Engineer: The target is a DUF309 domain-containing protein from Nautiliaceae: MNEFEKYKQYIINGQYFEAHEVLEEVWQELRKTDDEIQWAYKGLINAAVAMELKKRKRKEEVYKMVWGNFEKYRKFYELSEEIKKTAEFAEKYKPF

The starting binder is a nanobody: QVQLVESGGGLVRTGGSLRLSCAASGSLVVIDIAKWYRQAPGLQREWIATILFSGRVRYASSVEGRFTGSRENEETVYLYLNNLEPEDTAVYYCEVQIFQDNGDYWGQGTQVTVSS

Folding the sequences together gives this model.
């Protein structure tokens, strides 16, 4: 099961911290490069973190701001069909 | 802009304790990973602890058992320094990655001096 399949499964299970973690591991290597796909990973990570912050009952302004970063990187989700579908999935879980 | 402020350093006797603080200032910052480093005069900077988003902490063997890292909240982490020895004298730095971007942010450092 690849990292995007794991991400979606974790989100379905309400395990938003784990969802961000599987993409974080890949992003940590991507951020060392000039590959713009790193921003797509960052966006999906922020979606999961926003869900987690709401689950942790943090202030709405905080997780709204983090979700805003998911929206900020939207153009990068077109870099692959798999990422695009993963972002469409994450949108269904917007925490506000 | 995100700014990091380390604090809590100072002069302490051998066997003493200090609590270092690393706080991210700026609008609505969320720390992903925080790392503590130290640098003694004339030496290379040494990694000493990593505090993950979960609050889990990994330590360098040189400080394990004496130092404890923790996460206070989304913007602040601590490093508790116990049973300090003169060899722990250094400037202590935190480096953070935040969820808002792909940057690494460093504080200016806080001096820890351990006297005999």
């Amino acid at each position: 099961m690849n990292e995007f399949e794991k991400y979606k499964q974790y989100i379905i299970n309400g395990q938003y911290f784990e969802a961000h973690e599987v993409l974080e591991e890949v992003w940590q290597e991507l951020r060392k490069t000039d590959d713009e796909i790193q921003w797509a990973y960052k966006g999906l990570i922020n979606a999961a973190v926003a869900m987690e912050l709401k689950k942790r009952k943090r202030k709405e302004e905080v997780y709204k701001m983090v979700w805003g970063n998911f929206e900020k990187y939207r153009k990068f989700y077109e870099l692959s069909e798999e990422i695009k579908k993963t972002a469409e999935f994450a949108e269904k879980y917007k925490p506000f | 802009q995100v700014q990091l402020v380390e604090s809590g350093g100072g002069l302490v006797r051998t066997g003493g304790s200090l609590r270092l603080s690393c706080a991210a200032s700026g609008s609505l910052v969320v720390i992903d990973i925080a790392k503590w480093y130290r640098q003694a005069p004339g030496l290379q900077r040494e990694w000493i602890a990593t505090i993950l988003f979960s609050g889990r902490v990994r330590y360098a063997s040189s400080v394990e058992g004496r130092f404890t890292g923790s996460r206070e909240n989304e913007e602040t982490v601590y490093l508790y320094l116990n049973n300090l020895e003169p060899e722990d004298t250094a400037v202590y730095y935190c480096e953070v990655q935040i969820f808002q971007d792909n940057g690494d942010y460093w504080g200016q450092g806080t001096q820890v001096t351990v006297s005999s």

Numbering runs sequentially along each chain, without an antibody scheme. What is the site like?

Analyst: It is mostly helical. The target's Phe17, His20, Ile45 and Val49 offer packing surface, as do Trp27 and Trp39, among charged residues such as Glu24, Arg31 and Lys42. All structures and outcomes here are computed predictions, untested by experiment. Each mutant is compared with the baseline, the best design so far.

Engineer: The binder's Ser54, in CDR2, rests against the target's Phe17. Which way, if any, does serine 54 to glycine move binding?

Analyst: Upward, in the prediction, so this becomes the baseline. Gly54 only grazes the target's Phe17 and Arg56. Removing the side chain may let the loop settle more comfortably.

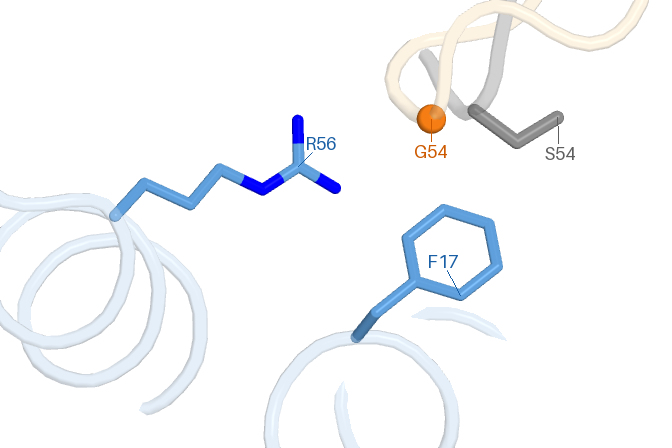
Serine 54 to glycine near the target's Phe17 and Arg56, with old side chains gray, new ones orange and target residues blue. Each close-up shows one of several predicted models, with close polar atoms joined by dashes; only those that persist from model to model count as bonds in the text.

Engineer: In CDR1, Leu28 lies against the target's Glu61 and Met65, while CDR3's Asp101 makes a backbone hydrogen bond to its Lys42. How do leucine 28 to isoleucine and aspartate 101 to isoleucine change the interaction?

Analyst: They are predicted to weaken it greatly, leaving no reliable pose. Losing a negative charge near Lys42 could matter, but the swaps can't be separated.

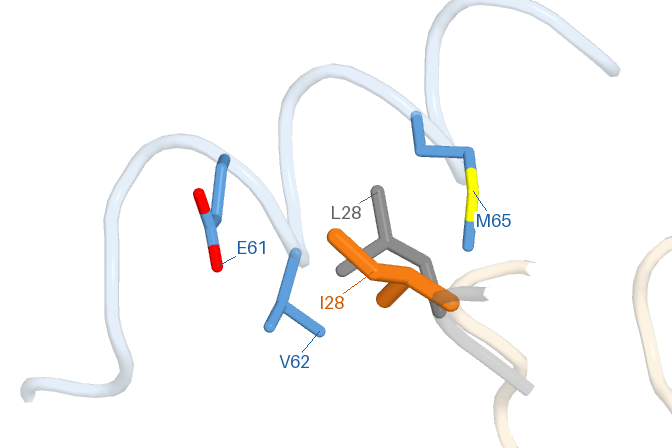
Leucine 28 to isoleucine, with the target's Glu61, Val62 and Met65.

Engineer: The binder's Phe53, in CDR2, packs against the target's Phe17, His20, Val49 and Leu53. Is phenylalanine 53 to leucine, with leucine 28 to glycine beside the target's Met65, an upgrade or a downgrade?

Analyst: A large predicted downgrade, with no convincing placement. Leucine may cover that patch less well than a flat ring, though either swap could be responsible.

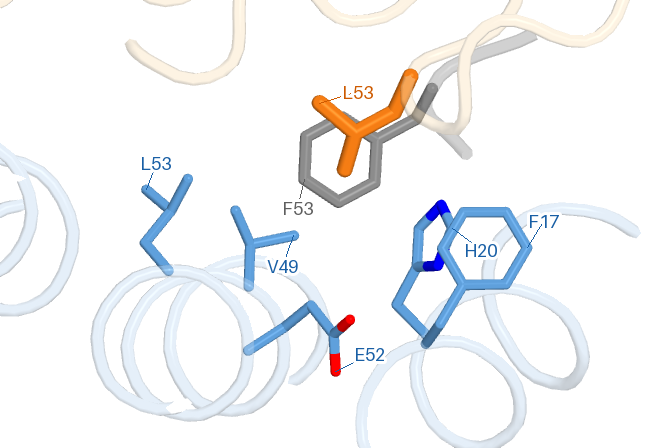
Phenylalanine 53 to leucine, with the target's Phe17, His20, Val49 and Leu53.

Engineer: CDR3's Asn102 hydrogen-bonds to the target's Trp27 and Gln38 and lies against both tryptophans, while Gly103 brushes its Arg31. True or false: asparagine 102 to alanine plus glycine 103 to asparagine weakens binding.

Analyst: False, predicted binding strengthens, and both swaps are kept. Ala102 gives up those hydrogen bonds but retains the tryptophan packing and a backbone bond to Arg31, which Asn103 still only brushes. A methyl group may suit the aromatic surface, though neither swap is isolated.

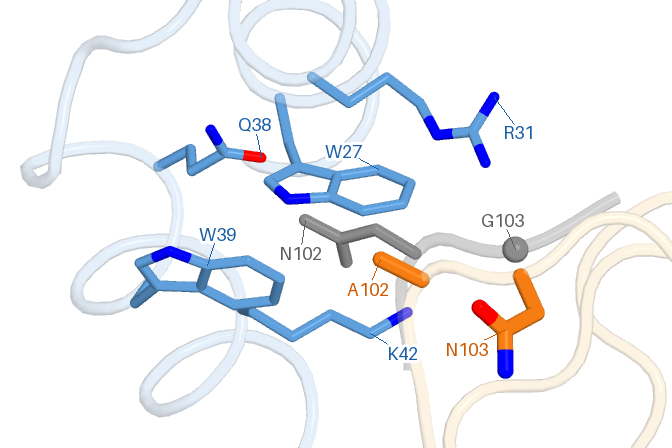
Asparagine 102 to alanine and glycine 103 to asparagine, with the target's Trp27, Arg31, Gln38 and Trp39.

Engineer: CDR3's Gln97 hydrogen-bonds to the target's Gln28 and leans on its Arg31, and Asp101 has its backbone bond to Lys42. Suppose we have glutamine 97 to tyrosine and aspartate 101 to serine. Is the binder poorer?

Analyst: Yes, much poorer in the prediction, and its position becomes uncertain. Tyrosine may crowd a polar contact. Both mutants lacking Asp101 fare badly, but each carries another swap.

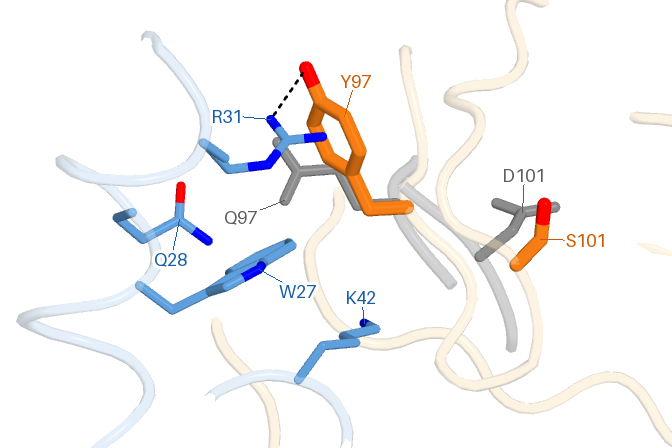
Glutamine 97 to tyrosine and aspartate 101 to serine, with the target's Gln28, Arg31 and Lys42.

Engineer: CDR1's Leu28 contacts the target's Glu61, Val62 and Met65, and Ile33 skims its Glu24 and Gln28. After leucine 28 to tyrosine and isoleucine 33 to phenylalanine, does binding go down?

Analyst: Yes, predicted binding falls steeply. Tyr28 gains a hydrogen bond to Glu61 and Phe33 presses against Gln28, but the binder's Gln100 loses its packing with Met65. The added bulk may shift the fit despite the new contacts.

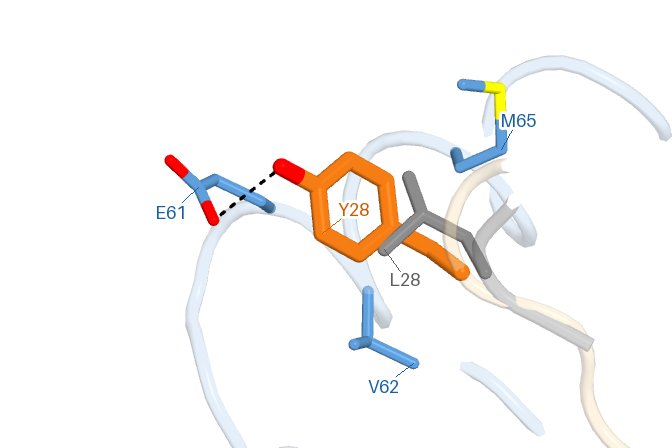
Leucine 28 to tyrosine, with the target's Glu61, Val62 and Met65.

Engineer: The binder's Phe53 covers the target's Phe17, His20 and Val49. In what direction does phenylalanine 53 to isoleucine alone move binding?

Analyst: Sharply downward, by prediction, with no dependable pose. Isoleucine is hydrophobic too, so the ring's size and flatness probably matter.

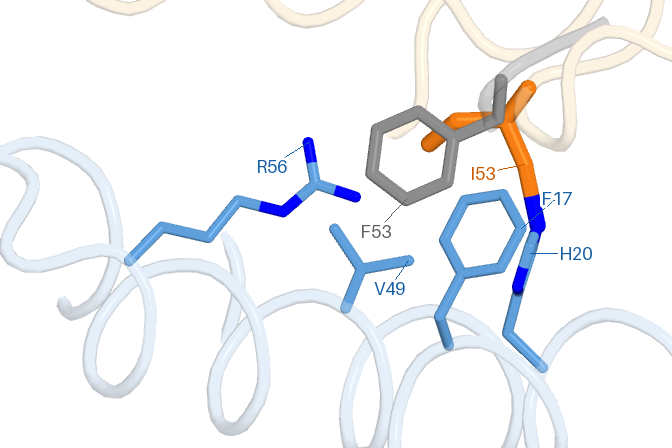
Phenylalanine 53 to isoleucine, with the target's Phe17, His20 and Val49.

Engineer: CDR1's Asp32 sits near the target's similarly charged Glu24. CDR3's Phe99 packs against its His20, Ile45 and Val49. How do aspartate 32 to glutamate and phenylalanine 99 to aspartate change the interaction?

Analyst: They are expected to weaken it. Glu32 gains a salt bridge with Lys42 but remains near Glu24. Asp99 contacts the target's Met65 and hydrogen-bonds to its Asn69, while the ring's packing disappears, as does the binder's Gln100 contact with Met65. The polar gains probably can't repay those losses.

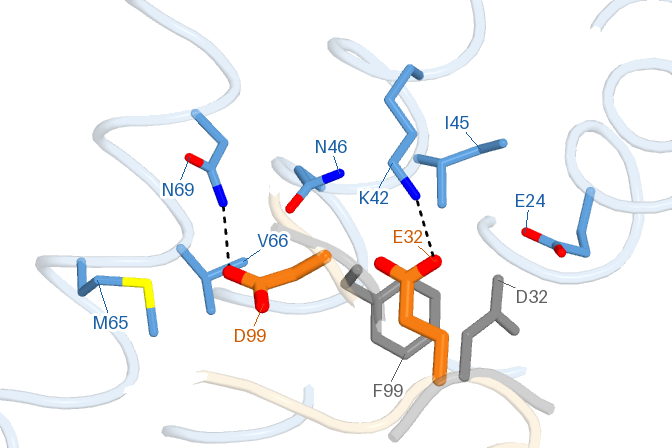
Phenylalanine 99 to aspartate and aspartate 32 to glutamate, with the target's Glu24, Lys42, Ile45 and Asn69.

Engineer: With the binder's Leu28 against the target's Glu61, Val62 and Met65, and Asp32 beside its Glu24, is leucine 28 to phenylalanine plus aspartate 32 to leucine an upgrade or a downgrade?

Analyst: A severe predicted downgrade, without a trustworthy pose. The ring may crowd position 28, or leucine may suit the charged surroundings of 32 poorly.

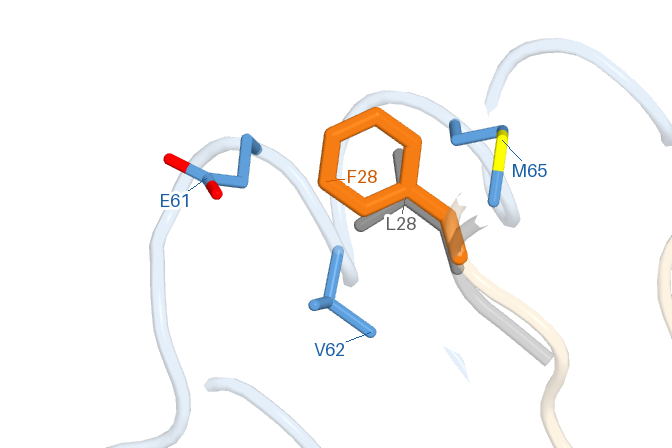
Leucine 28 to phenylalanine, with the target's Glu61, Val62 and Met65.

Engineer: The binder's Ile33 only skims the target's Glu24 and Gln28. True or false: isoleucine 33 to threonine weakens binding.

Analyst: True, it is predicted to be weaker. Thr33 makes no consistent target contact. So little is lost that contacts hardly explain it; isoleucine may support the binder's own loops.

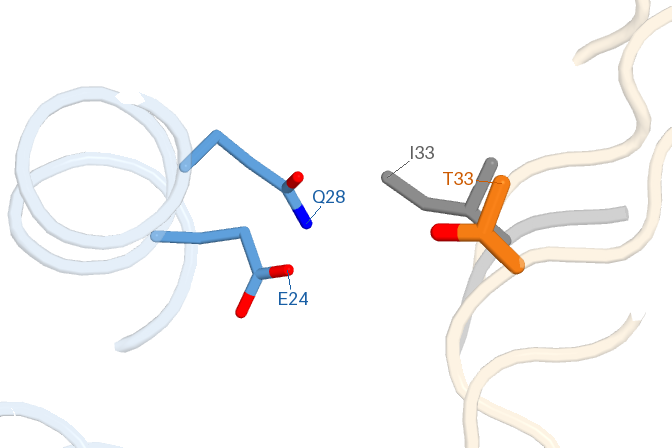
Isoleucine 33 to threonine, with the target's Glu24 and Gln28.

Engineer: CDR3's Asp104 forms a salt bridge with the target's Arg31. Suppose we have aspartate 104 to lysine. Is the binder poorer?

Analyst: Yes, far poorer as modelled, with no settled pose. Reversing the charge probably turns attraction to Arg31 into repulsion.

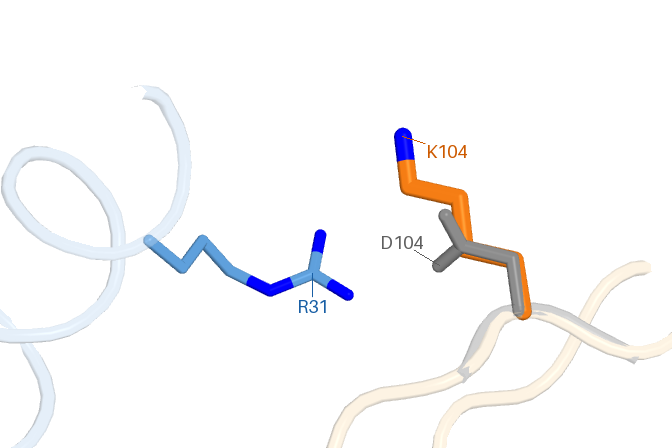
Aspartate 104 to lysine, overlaid on the baseline's pose, with the target's Arg31.

Engineer: The binder's Ile33 still brushes the target's Glu24 and Gln28, and Phe53 covers its Phe17, His20 and Val49. After isoleucine 33 to leucine and phenylalanine 53 to tyrosine, does binding drop?

Analyst: Yes, the prediction drops. Tyr53 keeps the same packing partners and Leu33 grazes Gln28, so the contacts offer little explanation. The added hydroxyl or the changed branching could be responsible.

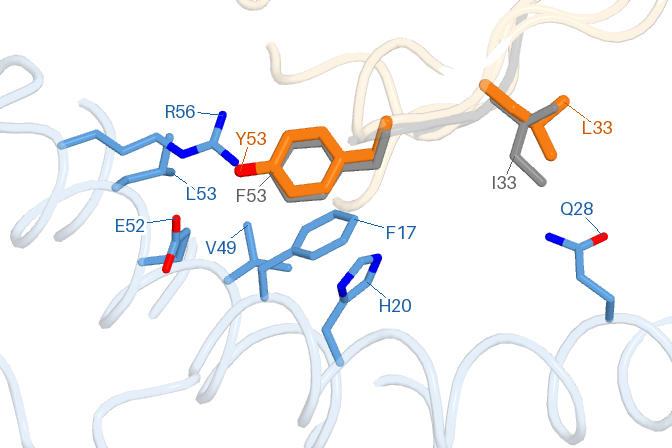
Phenylalanine 53 to tyrosine and isoleucine 33 to leucine, with the target's Phe17, His20, Gln28 and Val49.

Engineer: The binder's Phe53 and Phe99 both touch the target's His20 and Val49. Which way do phenylalanine 53 to methionine and phenylalanine 99 to tyrosine move binding?

Analyst: Far downward, in the prediction. Tyr99 keeps its packing and adds a hydrogen bond to His20 and a backbone bond to Lys42. Met53 holds only His20, losing the target's Phe17 and Val49, which may be the greater cost.

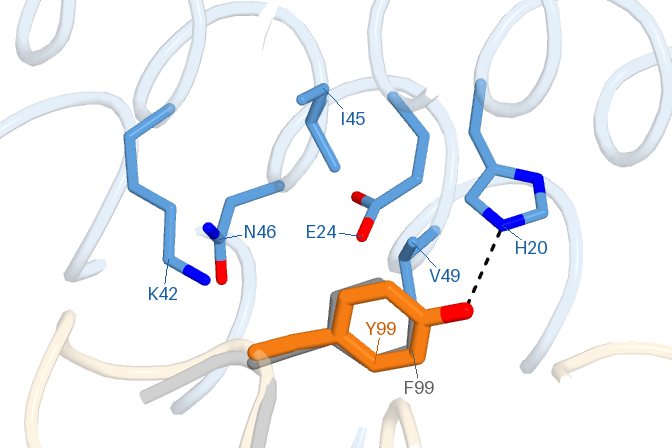
Phenylalanine 99 to tyrosine, with the target's His20, Lys42, Ile45 and Val49.

Engineer: CDR3's Ile98 makes a backbone bond to the target's Lys42, next to Phe99 on its His20, Ile45 and Val49. How does isoleucine 98 to proline with phenylalanine 99 to tyrosine change the interaction?

Analyst: It is predicted to weaken it. Pro98 keeps the backbone bond, Tyr99 again bonds to His20, and the binder's Gln97 gains a hydrogen bond to the target's Arg31. These contacts don't explain the decline; proline may strain the loop, or the hydroxyl may be costly to bury.

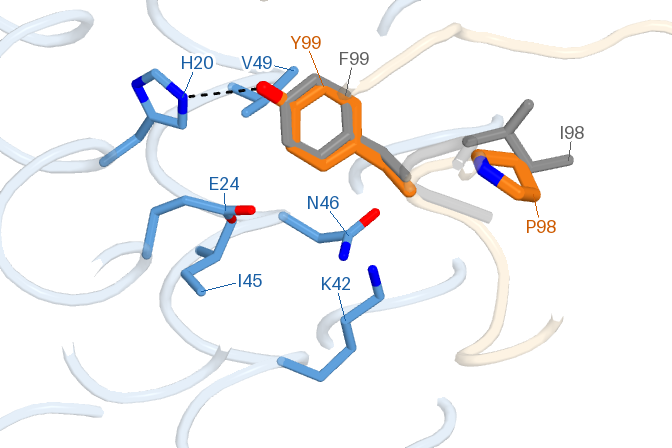
Phenylalanine 99 to tyrosine and isoleucine 98 to proline, with the target's His20, Lys42, Ile45 and Val49.

Engineer: The binder's Gly54 just grazes the target's Phe17. Is glycine 54 to arginine an upgrade or a downgrade?

Analyst: A major predicted downgrade, with no credible placement. Since glycine also beats serine, room or backbone freedom probably matters here, and the target's nearby Arg56 could repel arginine.

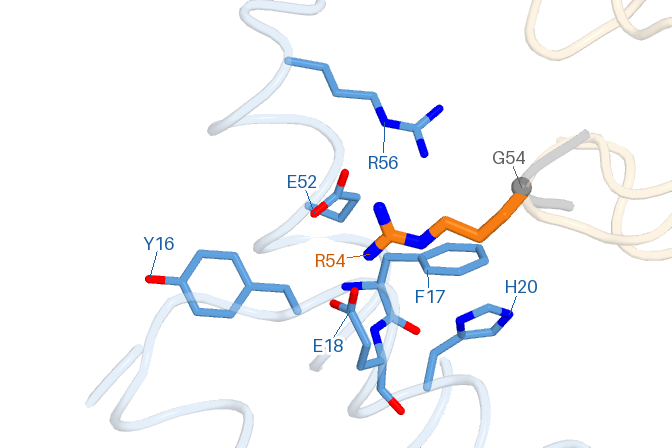
Glycine 54 to arginine, overlaid on the baseline's pose, with the target's Phe17, Glu18 and Arg56.

Engineer: The binder's Asp32 faces the target's negative Glu24, while CDR2's Leu52 has no lasting target contact. True or false: aspartate 32 to asparagine plus leucine 52 to glycine weakens binding.

Analyst: False, it is computed to strengthen, giving a new baseline. Asn32 hydrogen-bonds to Glu24, plausibly replacing repulsion with attraction. Gly52 stays out of contact but may contribute indirectly. The binder's framework Glu74 loses its packing against the target's Leu53.

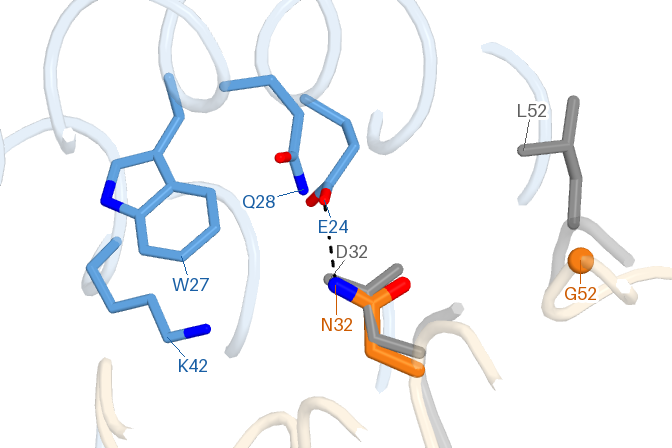
Aspartate 32 to asparagine and leucine 52 to glycine, with the target's Glu24, Gln28 and Lys42.

Engineer: The binder's Phe53 now touches the target's Phe17, His20, Val49, Leu53 and Arg56, and Ile33 skims its Glu24 and Gln28. Suppose we have isoleucine 33 to aspartate and phenylalanine 53 to tyrosine. Is the binder poorer?

Analyst: Yes, predicted to be much poorer, and no pose is reliable. The earlier Tyr53 mutant keeps its pose, which casts suspicion on an acid near Glu24, although the baseline differs too.

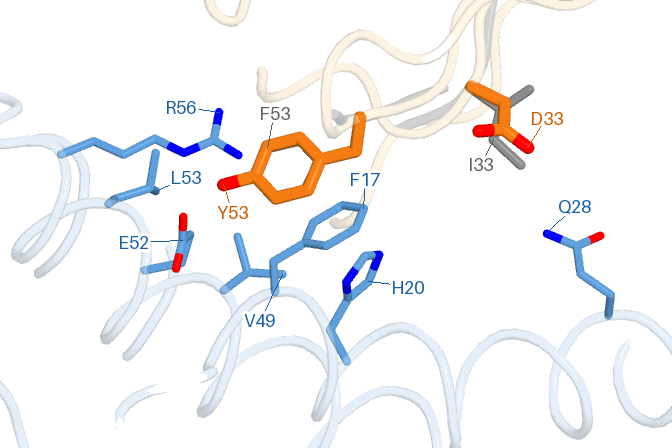
Phenylalanine 53 to tyrosine and isoleucine 33 to aspartate, with the target's Phe17, His20, Gln28 and Val49.

Engineer: The binder's Leu28 lies against the target's Glu61 and Met65. After leucine 28 to glycine alone, does binding go down?

Analyst: No, predicted binding rises, and the swap joins the baseline. Gly28 only brushes Met65, and the binder's Gln100 stops packing there, while Glu74 regains the target's Leu53. Less bulk may let the binder seat better. This also points to Leu53 in the binder as the problem in the earlier Gly28 mutant, albeit on another baseline.

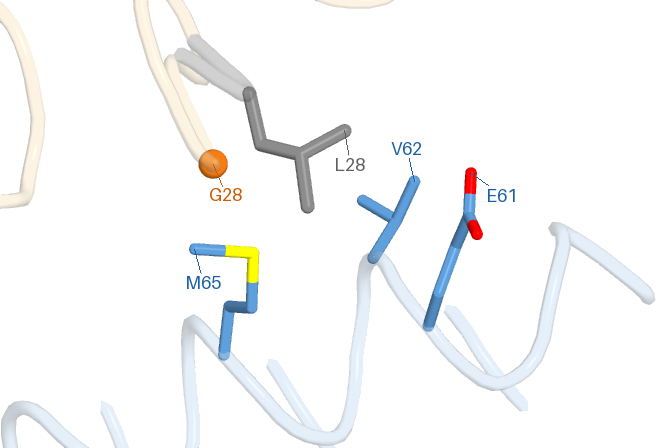
Leucine 28 to glycine, with the target's Glu61, Val62 and Met65.

Engineer: The binder's Phe53 spans the target's Phe17, His20, Val49, Glu52 and Leu53. In what direction does phenylalanine 53 to serine move binding?

Analyst: Steeply downward, as predicted binding goes, with no secure pose. A small polar side chain probably leaves that patch uncovered.

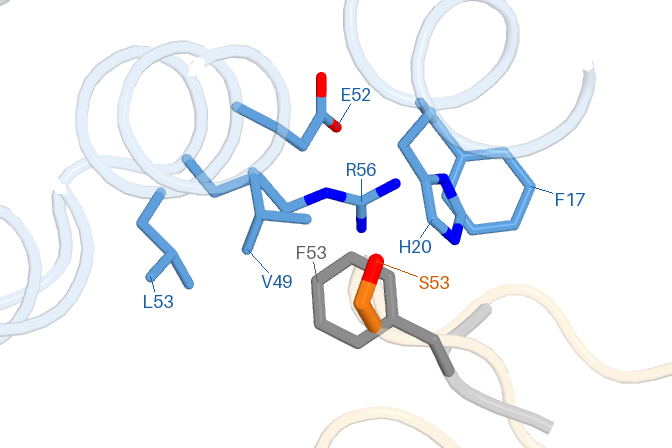
Phenylalanine 53 to serine, with the target's Phe17, His20, Val49, Glu52 and Leu53.

Engineer: Which design comes out best overall?

Analyst: The one carrying Gly28, Asn32, Gly52, Gly54, Ala102 and Asn103, with a confidently modelled interface and far better predicted binding than the start: QVQLVESGGGLVRTGGSLRLSCAASGSGVVINIAKWYRQAPGLQREWIATIGFGGRVRYASSVEGRFTGSRENEETVYLYLNNLEPEDTAVYYCEVQIFQDANDYWGQGTQVTVSS

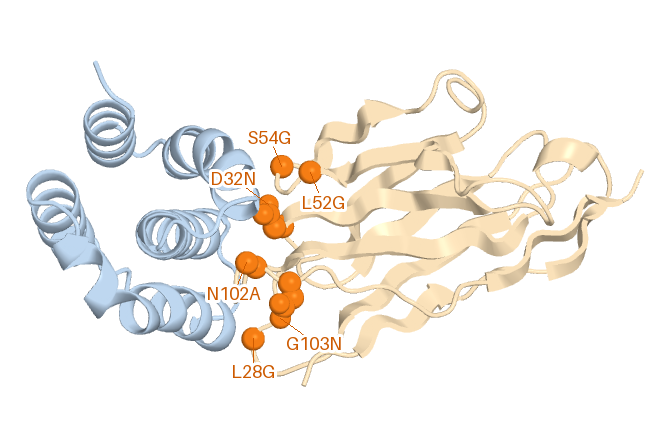
The whole final complex, with the target pale blue, the binder pale orange and side chains that differ from the start as orange spheres.

Engineer: What does this target want from a binder?

Analyst: The predictions favor phenylalanine at binder positions 53 and 99, together covering the target's Phe17, His20, Ile45 and Val49. The evidence is firmest at 53, since 99 only changes alongside other swaps. They favor an acid at 104 facing Arg31, isoleucine at 33 and glycine at 28 and 54. Paired swaps also support a neutral hydrogen-bond donor at 32 facing Glu24, and alanine at 102 against Trp27 and Trp39.

The best design retains CDR3's backbone bonds to the target's Arg31, Lys42, Asn46 and Tyr73, Gln97's bond to Gln28, and framework Glu74's salt bridge to Arg58. The predictions argue against like charges facing each other, bulk at 28 or 54, and trading ring packing for extra polar contacts.